Interviewer: The target is a LytTR family transcriptional regulator from Emticicia, possibly just one domain of it: MKTPIPNVHFPMIESGRIQIRGDRGKIKLPIKNILFLESEINYTIIYTTDGKKYLSAYTLGIYETLLTSKAEFVRTHRDTLVNMNHAETVEMHEDRRGMIKLNTGKQIQVSRRKIRMVIERNNELMRA

The starting design is a 64-residue minibinder: DWDEIAEDFNGAVIPIDDGDEKFIRILIRLARQINAAKSGASRRAAREEFRRVLRRFRRYRRRQ

In silico complex, binder last:
Amino acid sequence: MKTPIPNVHFPMIESGRIQIRGDRGKIKLPIKNILFLESEINYTIIYTTDGKKYLSAYTLGIYETLLTSKAEFVRTHRDTLVNMNHAETVEMHEDRRGMIKLNTGKQIQVSRRKIRMVIERNNELMRA
Amino acid sequence: DWDEIAEDFNGAVIPIDDGDEKFIRILIRLARQINAAKSGASRRAAREEFRRVLRRFRRYRRRQ
Repeated sequence: MKTPIPNVHFPMIESGRIQIRGDRGKIKLPIKNILFLESEINYTIIYTTDGKKYLSAYTLGIYETLLTSKAEFVRTHRDTLVNMNHAETVEMHEDRRGMIKLNTGKQIQVSRRKIRMVIERNNELMRA
Repeated sequence: DWDEIAEDFNGAVIPIDDGDEKFIRILIRLARQINAAKSGASRRAAREEFRRVLRRFRRYRRRQ
């Protein structure tokens, strides 16, 4: 049985953009402009390249499902989904935890469980 | 609580600034206090404060 879904306001991807109803009209957010997403409790904050932030009542898991088939997003931590197209460097530290430095200078921690997968995805992206 | 905020946005994705984020974090803390309240009096007090902050947040949003 499917989980109840909000009516026509559910996030969708069209032409490389997330399209959803905003509180003051339709929002078209280019996926390429998304740096990373963070969640706490039942909400998600979307961080973009121009420094703007967007609040969403949809869970990070919904965004992960929506985004990973269309772009180079990687779940780096329980509460974080990163657009690897904005990753400048990926490092593994001595304790096997990792860090992604984004092109904006933002540093994102990567859990031990995820670091090898993140490095592999970054290497794949660099070869494309 | 948080569900009340989600209903205001009707599932919408909304742009927020640093001021919005401060309001949102306070509202989340108050929602947690409402859920954890041990007495009807403390629950009512926390709910009243939540609604007061929510009204200020809505007012702040309208001025942007």

How does it sit on the target?

Designer: The model finds no reliable placement for it. All the structures and outcomes we discuss are computed, and however plausible, none has been confirmed by measurement. Each candidate carries mutations in the binder and is compared with the parent, the best design so far.

Interviewer: What happens with R61L in the third helix and Q64E at the tail?

Designer: The candidate ranks lower, so the starting design remains the parent. Both mutations make the binder's end less positive, but neither design settles into a dependable pose, so there are no contacts to explain the drop.

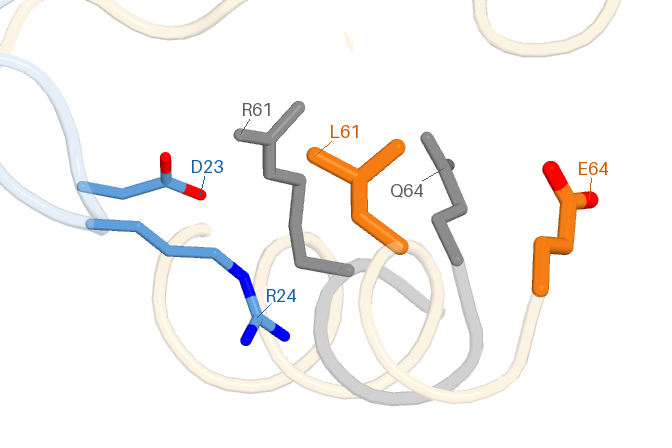
R61L and Q64E near target D23 and R24, with old side chains gray, new ones orange and target residues blue. These views use one predicted model apiece and draw its polar contacts as dashes; only those that persist from model to model count as bonds in the text.

Interviewer: And I16Y, in the binder's strand?

Designer: Computed binding goes up, and this becomes the parent. A well-defined pose appears, in which Y16 hydrogen-bonds backbone to backbone with target K53 and lies against K53, Y54 and L55. The broad aromatic ring plausibly covers that stretch of target strand better than isoleucine, helping to fix the pairing.

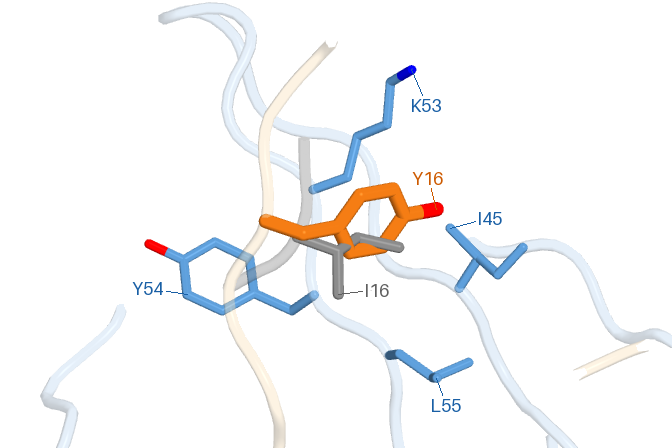
I16Y with target I45, K53, Y54 and L55.

Interviewer: What about W2N in the first helix, with R56E in the third?

Designer: The pair is predicted to be tolerated, ranking about level, and the parent stays. Binder W2 only grazes target A57, Y58 and T59, while N2 makes no lasting contact, nor does either residue at binder position 56. Elsewhere, binder I28 gains target Y43 as binder N35 loses target I41.

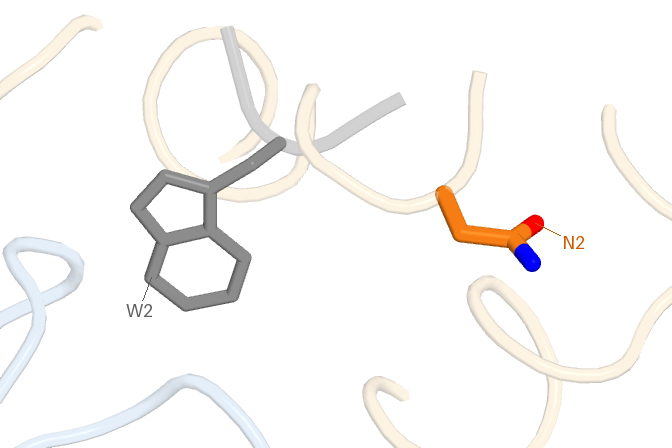
W2N, with the old binder laid onto the new pose and no target residue close enough to draw.

Interviewer: How does E21N, in the second helix, fare?

Designer: It is expected to hurt and is dropped. Binder E21 forms a salt bridge with target K53. Neutral, shorter asparagine cannot replace that, and the whole pose becomes uncertain, which suggests the charge pair helps anchor the binder.

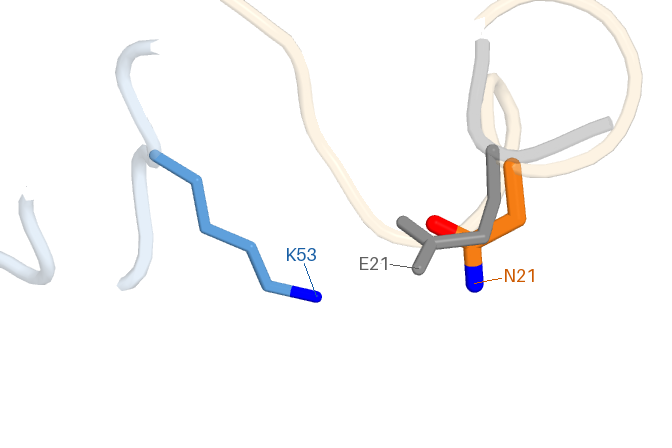
E21N with target K53.

Interviewer: And I28Q, along the same helix?

Designer: That scores below the parent, which we keep. Binder I28 rests against target E40 and L55, and with glutamine there is no longer a trustworthy pose. A polar amide is probably a poor partner for the hydrophobic side chain of L55.

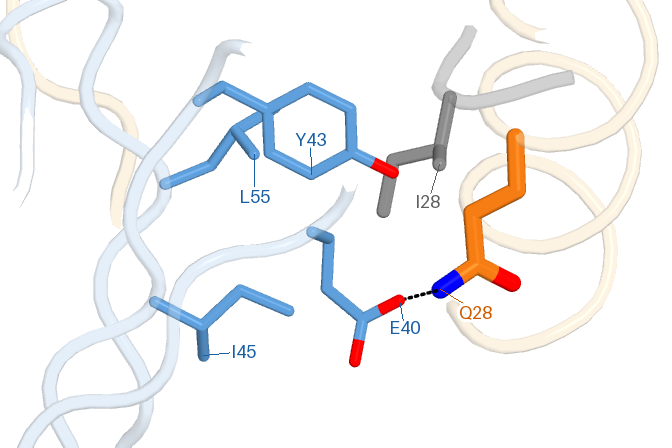
I28Q with target E40, Y43, I45 and L55.

Interviewer: What do I5V in the first helix and V13A in the strand do?

Designer: Together they are predicted to be advantageous, and both carry forward. Binder position 5 loses its contact with target Y43. V13 touches target I20, Y54 and S56 and makes backbone bonds to R21 and D23, whereas A13 keeps only the R21 bond. Binder P15 and N35 lose contacts too, so the contacts do not explain the gain.

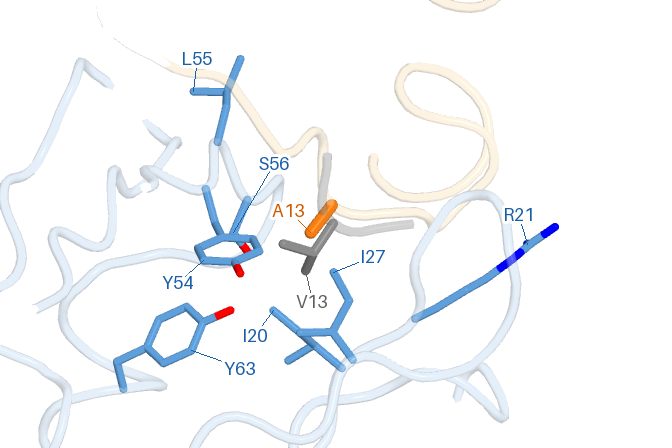
V13A with target I20, R21, I27, Y54, L55 and S56.

Interviewer: How about F9Y, in the first helix?

Designer: Computed binding goes down, so phenylalanine stays. Binder F9 nestles among target Y43, L55 and A57, but tyrosine holds none of them steadily. Its added hydroxyl may be hard to accommodate on this largely hydrophobic patch.

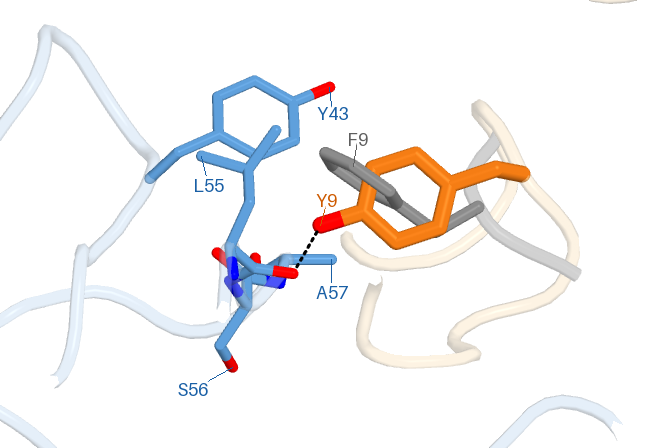
F9Y with target Y43, L55, S56 and A57.

Interviewer: What comes of A6L in the first helix and P15E in the strand?

Designer: This candidate ranks higher and takes over as parent. Binder L6 reaches target A57 and Y58, where alanine had no stable contact. E15 keeps proline's contact with target Y54 and adds a salt bridge to K52. Binder A13 also regains its backbone bond to target D23. The extra hydrophobic surface and the charge pair could each contribute.

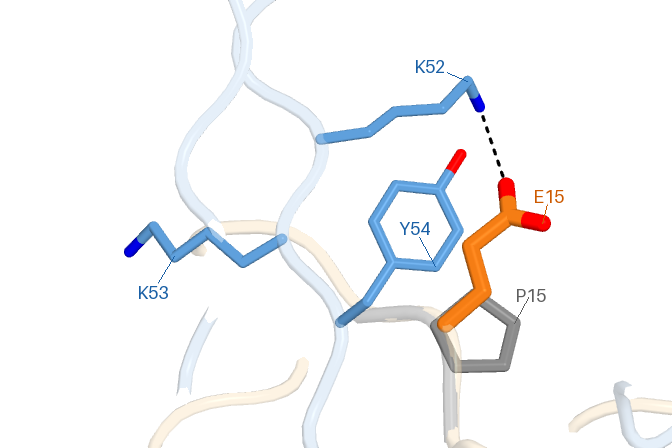
P15E with target K52, K53 and Y54.

Interviewer: And D18I with A31Y, both in the second helix?

Designer: They are predicted to be severely damaging, and neither is kept. Binder D18 has a salt bridge to target K53, while isoleucine finds no partner. Y31 leans on target Y43 as alanine does, but binder V5, which touches that ring again in the parent, loses it. The missing charge and crowding around Y43 are both possible causes.

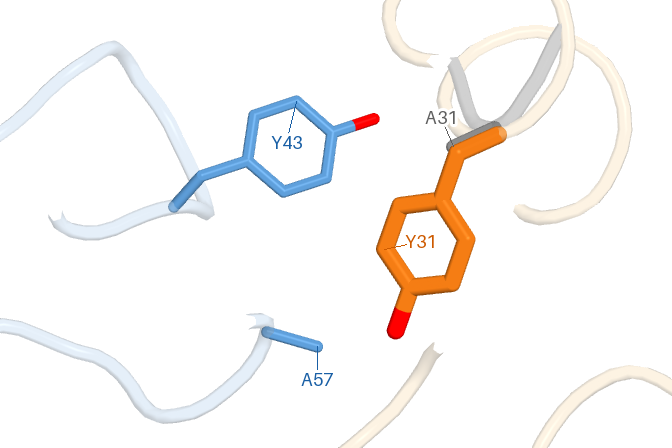
A31Y with target Y43 and A57, the old binder laid onto the new pose.

Interviewer: What about E21K and N35H, also in that helix?

Designer: The parent scores above this candidate and stays. Binder K21 loses the salt bridge, putting a positive charge where the acid meets target K53. Binder N35 sits against target I41, whereas histidine just brushes N42. The result fits E21N, though the histidine may share the blame.

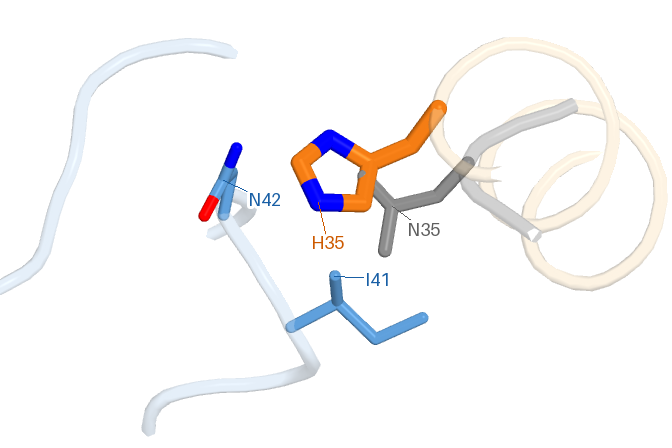
N35H with target I41 and N42.

Interviewer: How does the strand take A13M with Y16I?

Designer: The pair is expected to hurt, so it is set aside. Binder M13 adds contacts with target I20, I27, Y54 and Y63 but gives up alanine's backbone bond to D23. I16 touches the same residues as tyrosine. The pose shifts, and binder V5 leaves target Y43, so the extra packing may come at a cost to the overall fit.

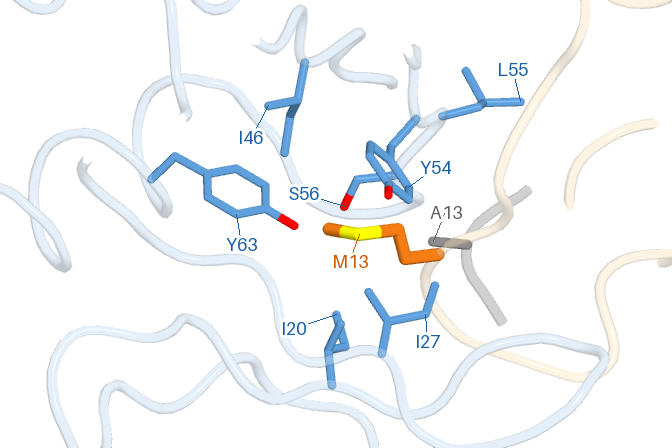
A13M with target I20, I27, Y54, S56 and Y63.

Interviewer: And D18T in the second helix, with F50G in the third?

Designer: Computed binding falls, leaving the parent in place. Binder T18 merely skims target K53, without aspartate's salt bridge. G50 loses phenylalanine's faint contact with target Y43, and glycine may also loosen the helix. Either could account for the drop.

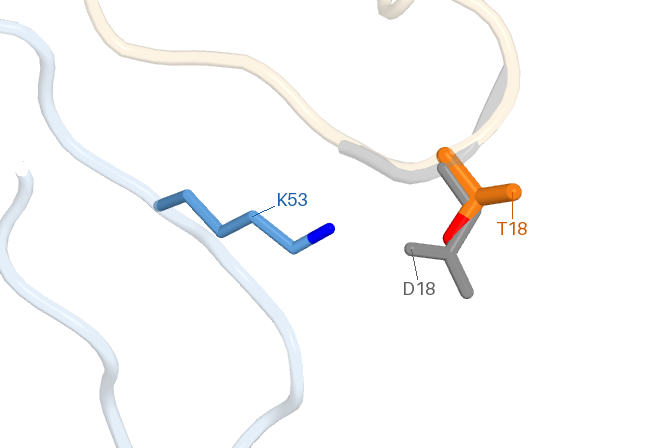
D18T with target K53.

Interviewer: What about F9M in the first helix and R32A in the second?

Designer: They are expected to help, and we have a new parent. Binder M9 keeps target Y43 but lets go of L55 and A57. A32 still touches target I41 but lacks arginine's salt bridge to E40. These losses offer no explanation for the improvement, and neither mutation can be credited alone.

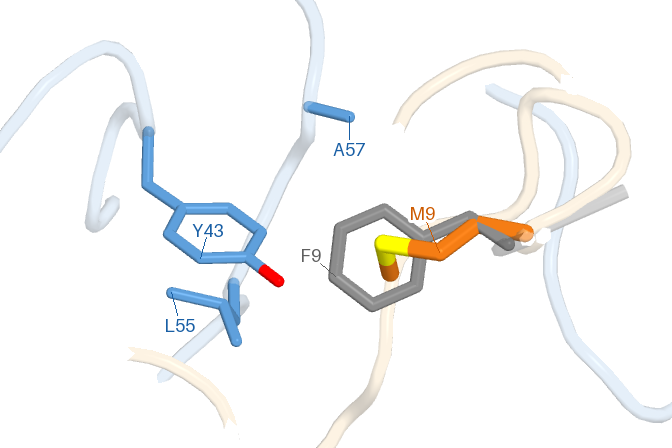
F9M with target Y43, L55 and A57.

Interviewer: And Q33R in the second helix, with R58A in the third?

Designer: The candidate scores above the parent and replaces it. Binder position 33 has no persistent target contact either way, and A58 gives up arginine's salt bridge to target D23. Elsewhere, binder R25 pairs with target E40, and binder A13 recovers the backbone bond to D23 that lapsed in the last step. The benefit may therefore be indirect.

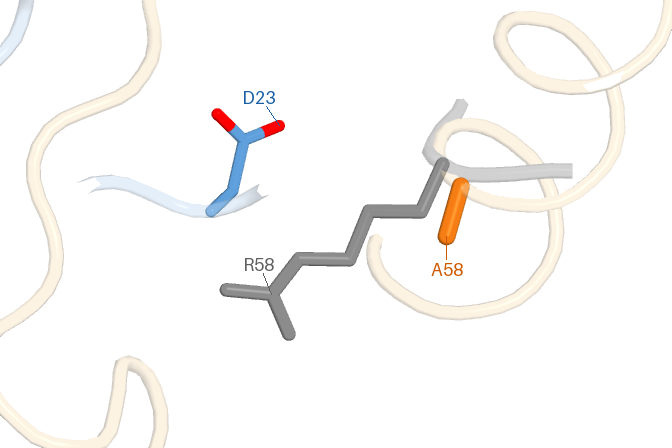
R58A with target D23.

Interviewer: What happens when G11A, in the loop before the strand, joins Y16I?

Designer: Computed binding goes down sharply, and the parent stays. Binder G11 lightly touches target H9, R21 and Y58, while alanine grazes R24, S56 and A57 instead. I16 keeps tyrosine's partners, but the pose moves. Binder E7 and D8 gain salt bridges to target R24, and binder W2 loses target I41, N42 and Y43. The loop may need glycine's flexibility, although losing the tyrosine could matter too.

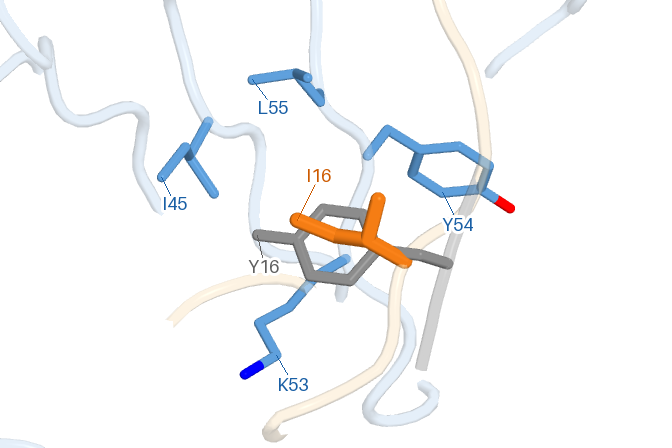
Y16I with target I45, K53, Y54 and L55.

Interviewer: And G11R with E21Q?

Designer: That ranks far lower and is discarded. Binder R11 settles against target H9, but Q21 hardly reaches target K53, and the salt bridge is gone. Binder W2, L6 and R25 lose their contacts with target I41, Y58 and E40, respectively. With the glycine and the acid replaced at once, their effects cannot be separated.

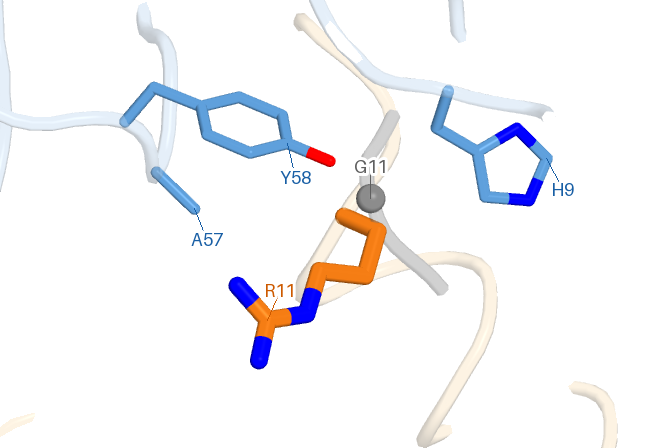
G11R with target H9, A57 and Y58.

Interviewer: How does A12D, in the same loop, do?

Designer: It is predicted to be highly damaging, so alanine stays. Binder A12 lies against target R21 and G22. Aspartate gains a salt bridge to R21, backbone bonds to R21 and A57, and a hydrogen bond to Y58. However, binder W2 loses target I41 and A57, and binder L6 loses Y58. The new bonds seem to come at the first helix's expense.

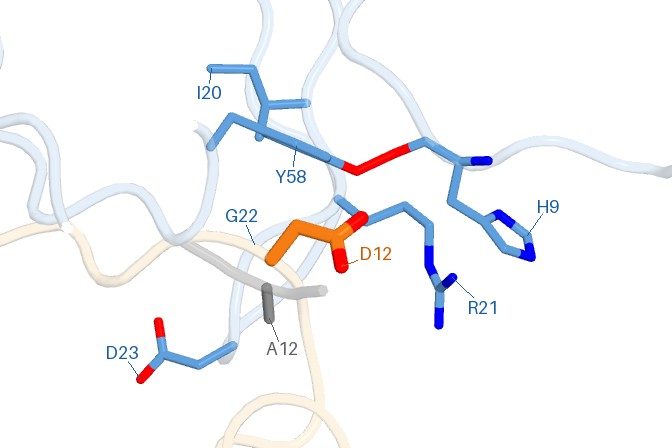
A12D with target R21, G22 and Y58.

Interviewer: What about N10E, also in the loop?

Designer: It scores far below the parent and is not kept. Binder N10 has a hydrogen bond involving the backbone with target R21, and glutamate keeps it while adding a salt bridge. That does not explain the fall. Asparagine readily adopts unusual backbone angles, so perhaps the turn depends on it.

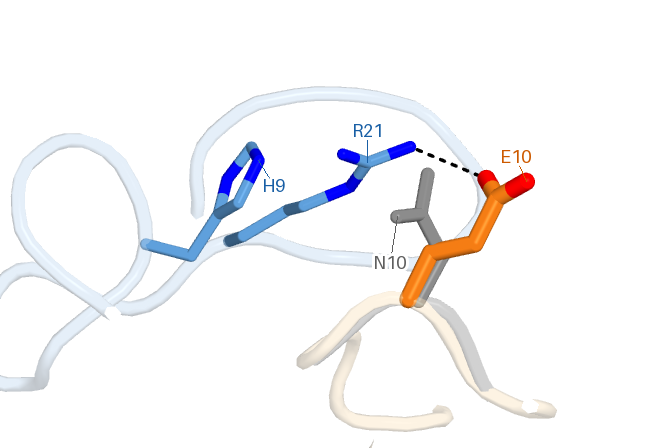
N10E with target H9 and R21.

Interviewer: And N10T?

Designer: This is expected to hurt badly, and the parent holds. Binder T10 loses the bond to target R21 and only glances off A57. Binder W2 also loses target I41, and binder I28 loses target Y43. With both replacements faring poorly, a role for asparagine in shaping the loop seems plausible.

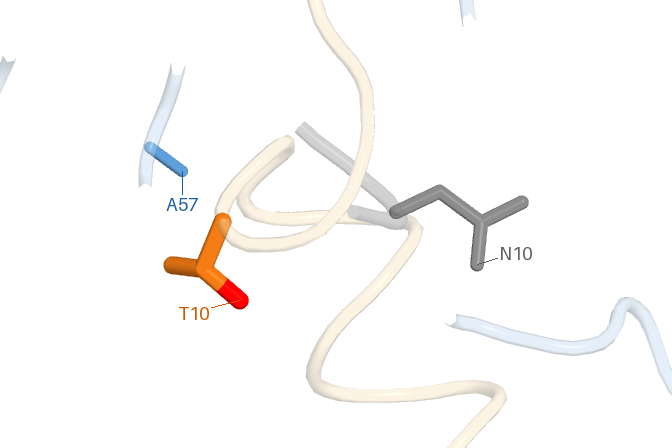
N10T with target A57, the old binder laid onto the new pose.

Interviewer: Which design comes out best overall?

Designer: The one reached with Q33R and R58A, which also carries I5V, A6L, F9M, V13A, P15E, Y16's original mutation I16Y, and R32A. It ranks far higher than the start, and its interface is confidently predicted. Its sequence is: DWDEVLEDMNGAAIEYDDGDEKFIRILIRLAARINAAKSGASRRAAREEFRRVLRRFARYRRRQ

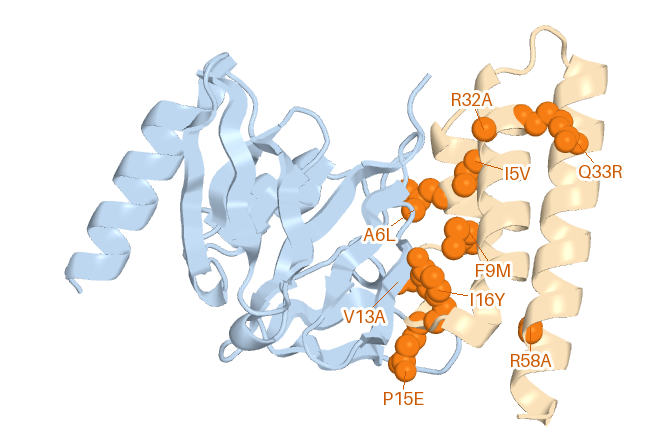
The final complex, with the target pale blue, the binder pale orange and side chains that differ from the start as orange spheres.

Interviewer: So what does this target want from a binder?

Designer: The predictions favor a short binder strand, A13 to Y16, making backbone bonds to target R21, D23, L55 and K53, with tyrosine at position 16. They favor acids facing the target's lysines: binder E15 for K52, and D18 and E21 for K53. Binder R25 and R61 meet the target's acids, E40 and D23.

Hydrophobic side chains suit the neighboring surface. Binder W2, V5, M9, I28 and A31 surround target Y43, I24 and I28 cover target L55, and L6 reaches target A57 and Y58.

The predictions argue against removing the acids near target K53, or placing glutamine at binder position 28 or tyrosine at 9. They also favor leaving binder N10, G11 and A12 alone. Every candidate that alters this loop ranks far lower, even when it gains a salt bridge.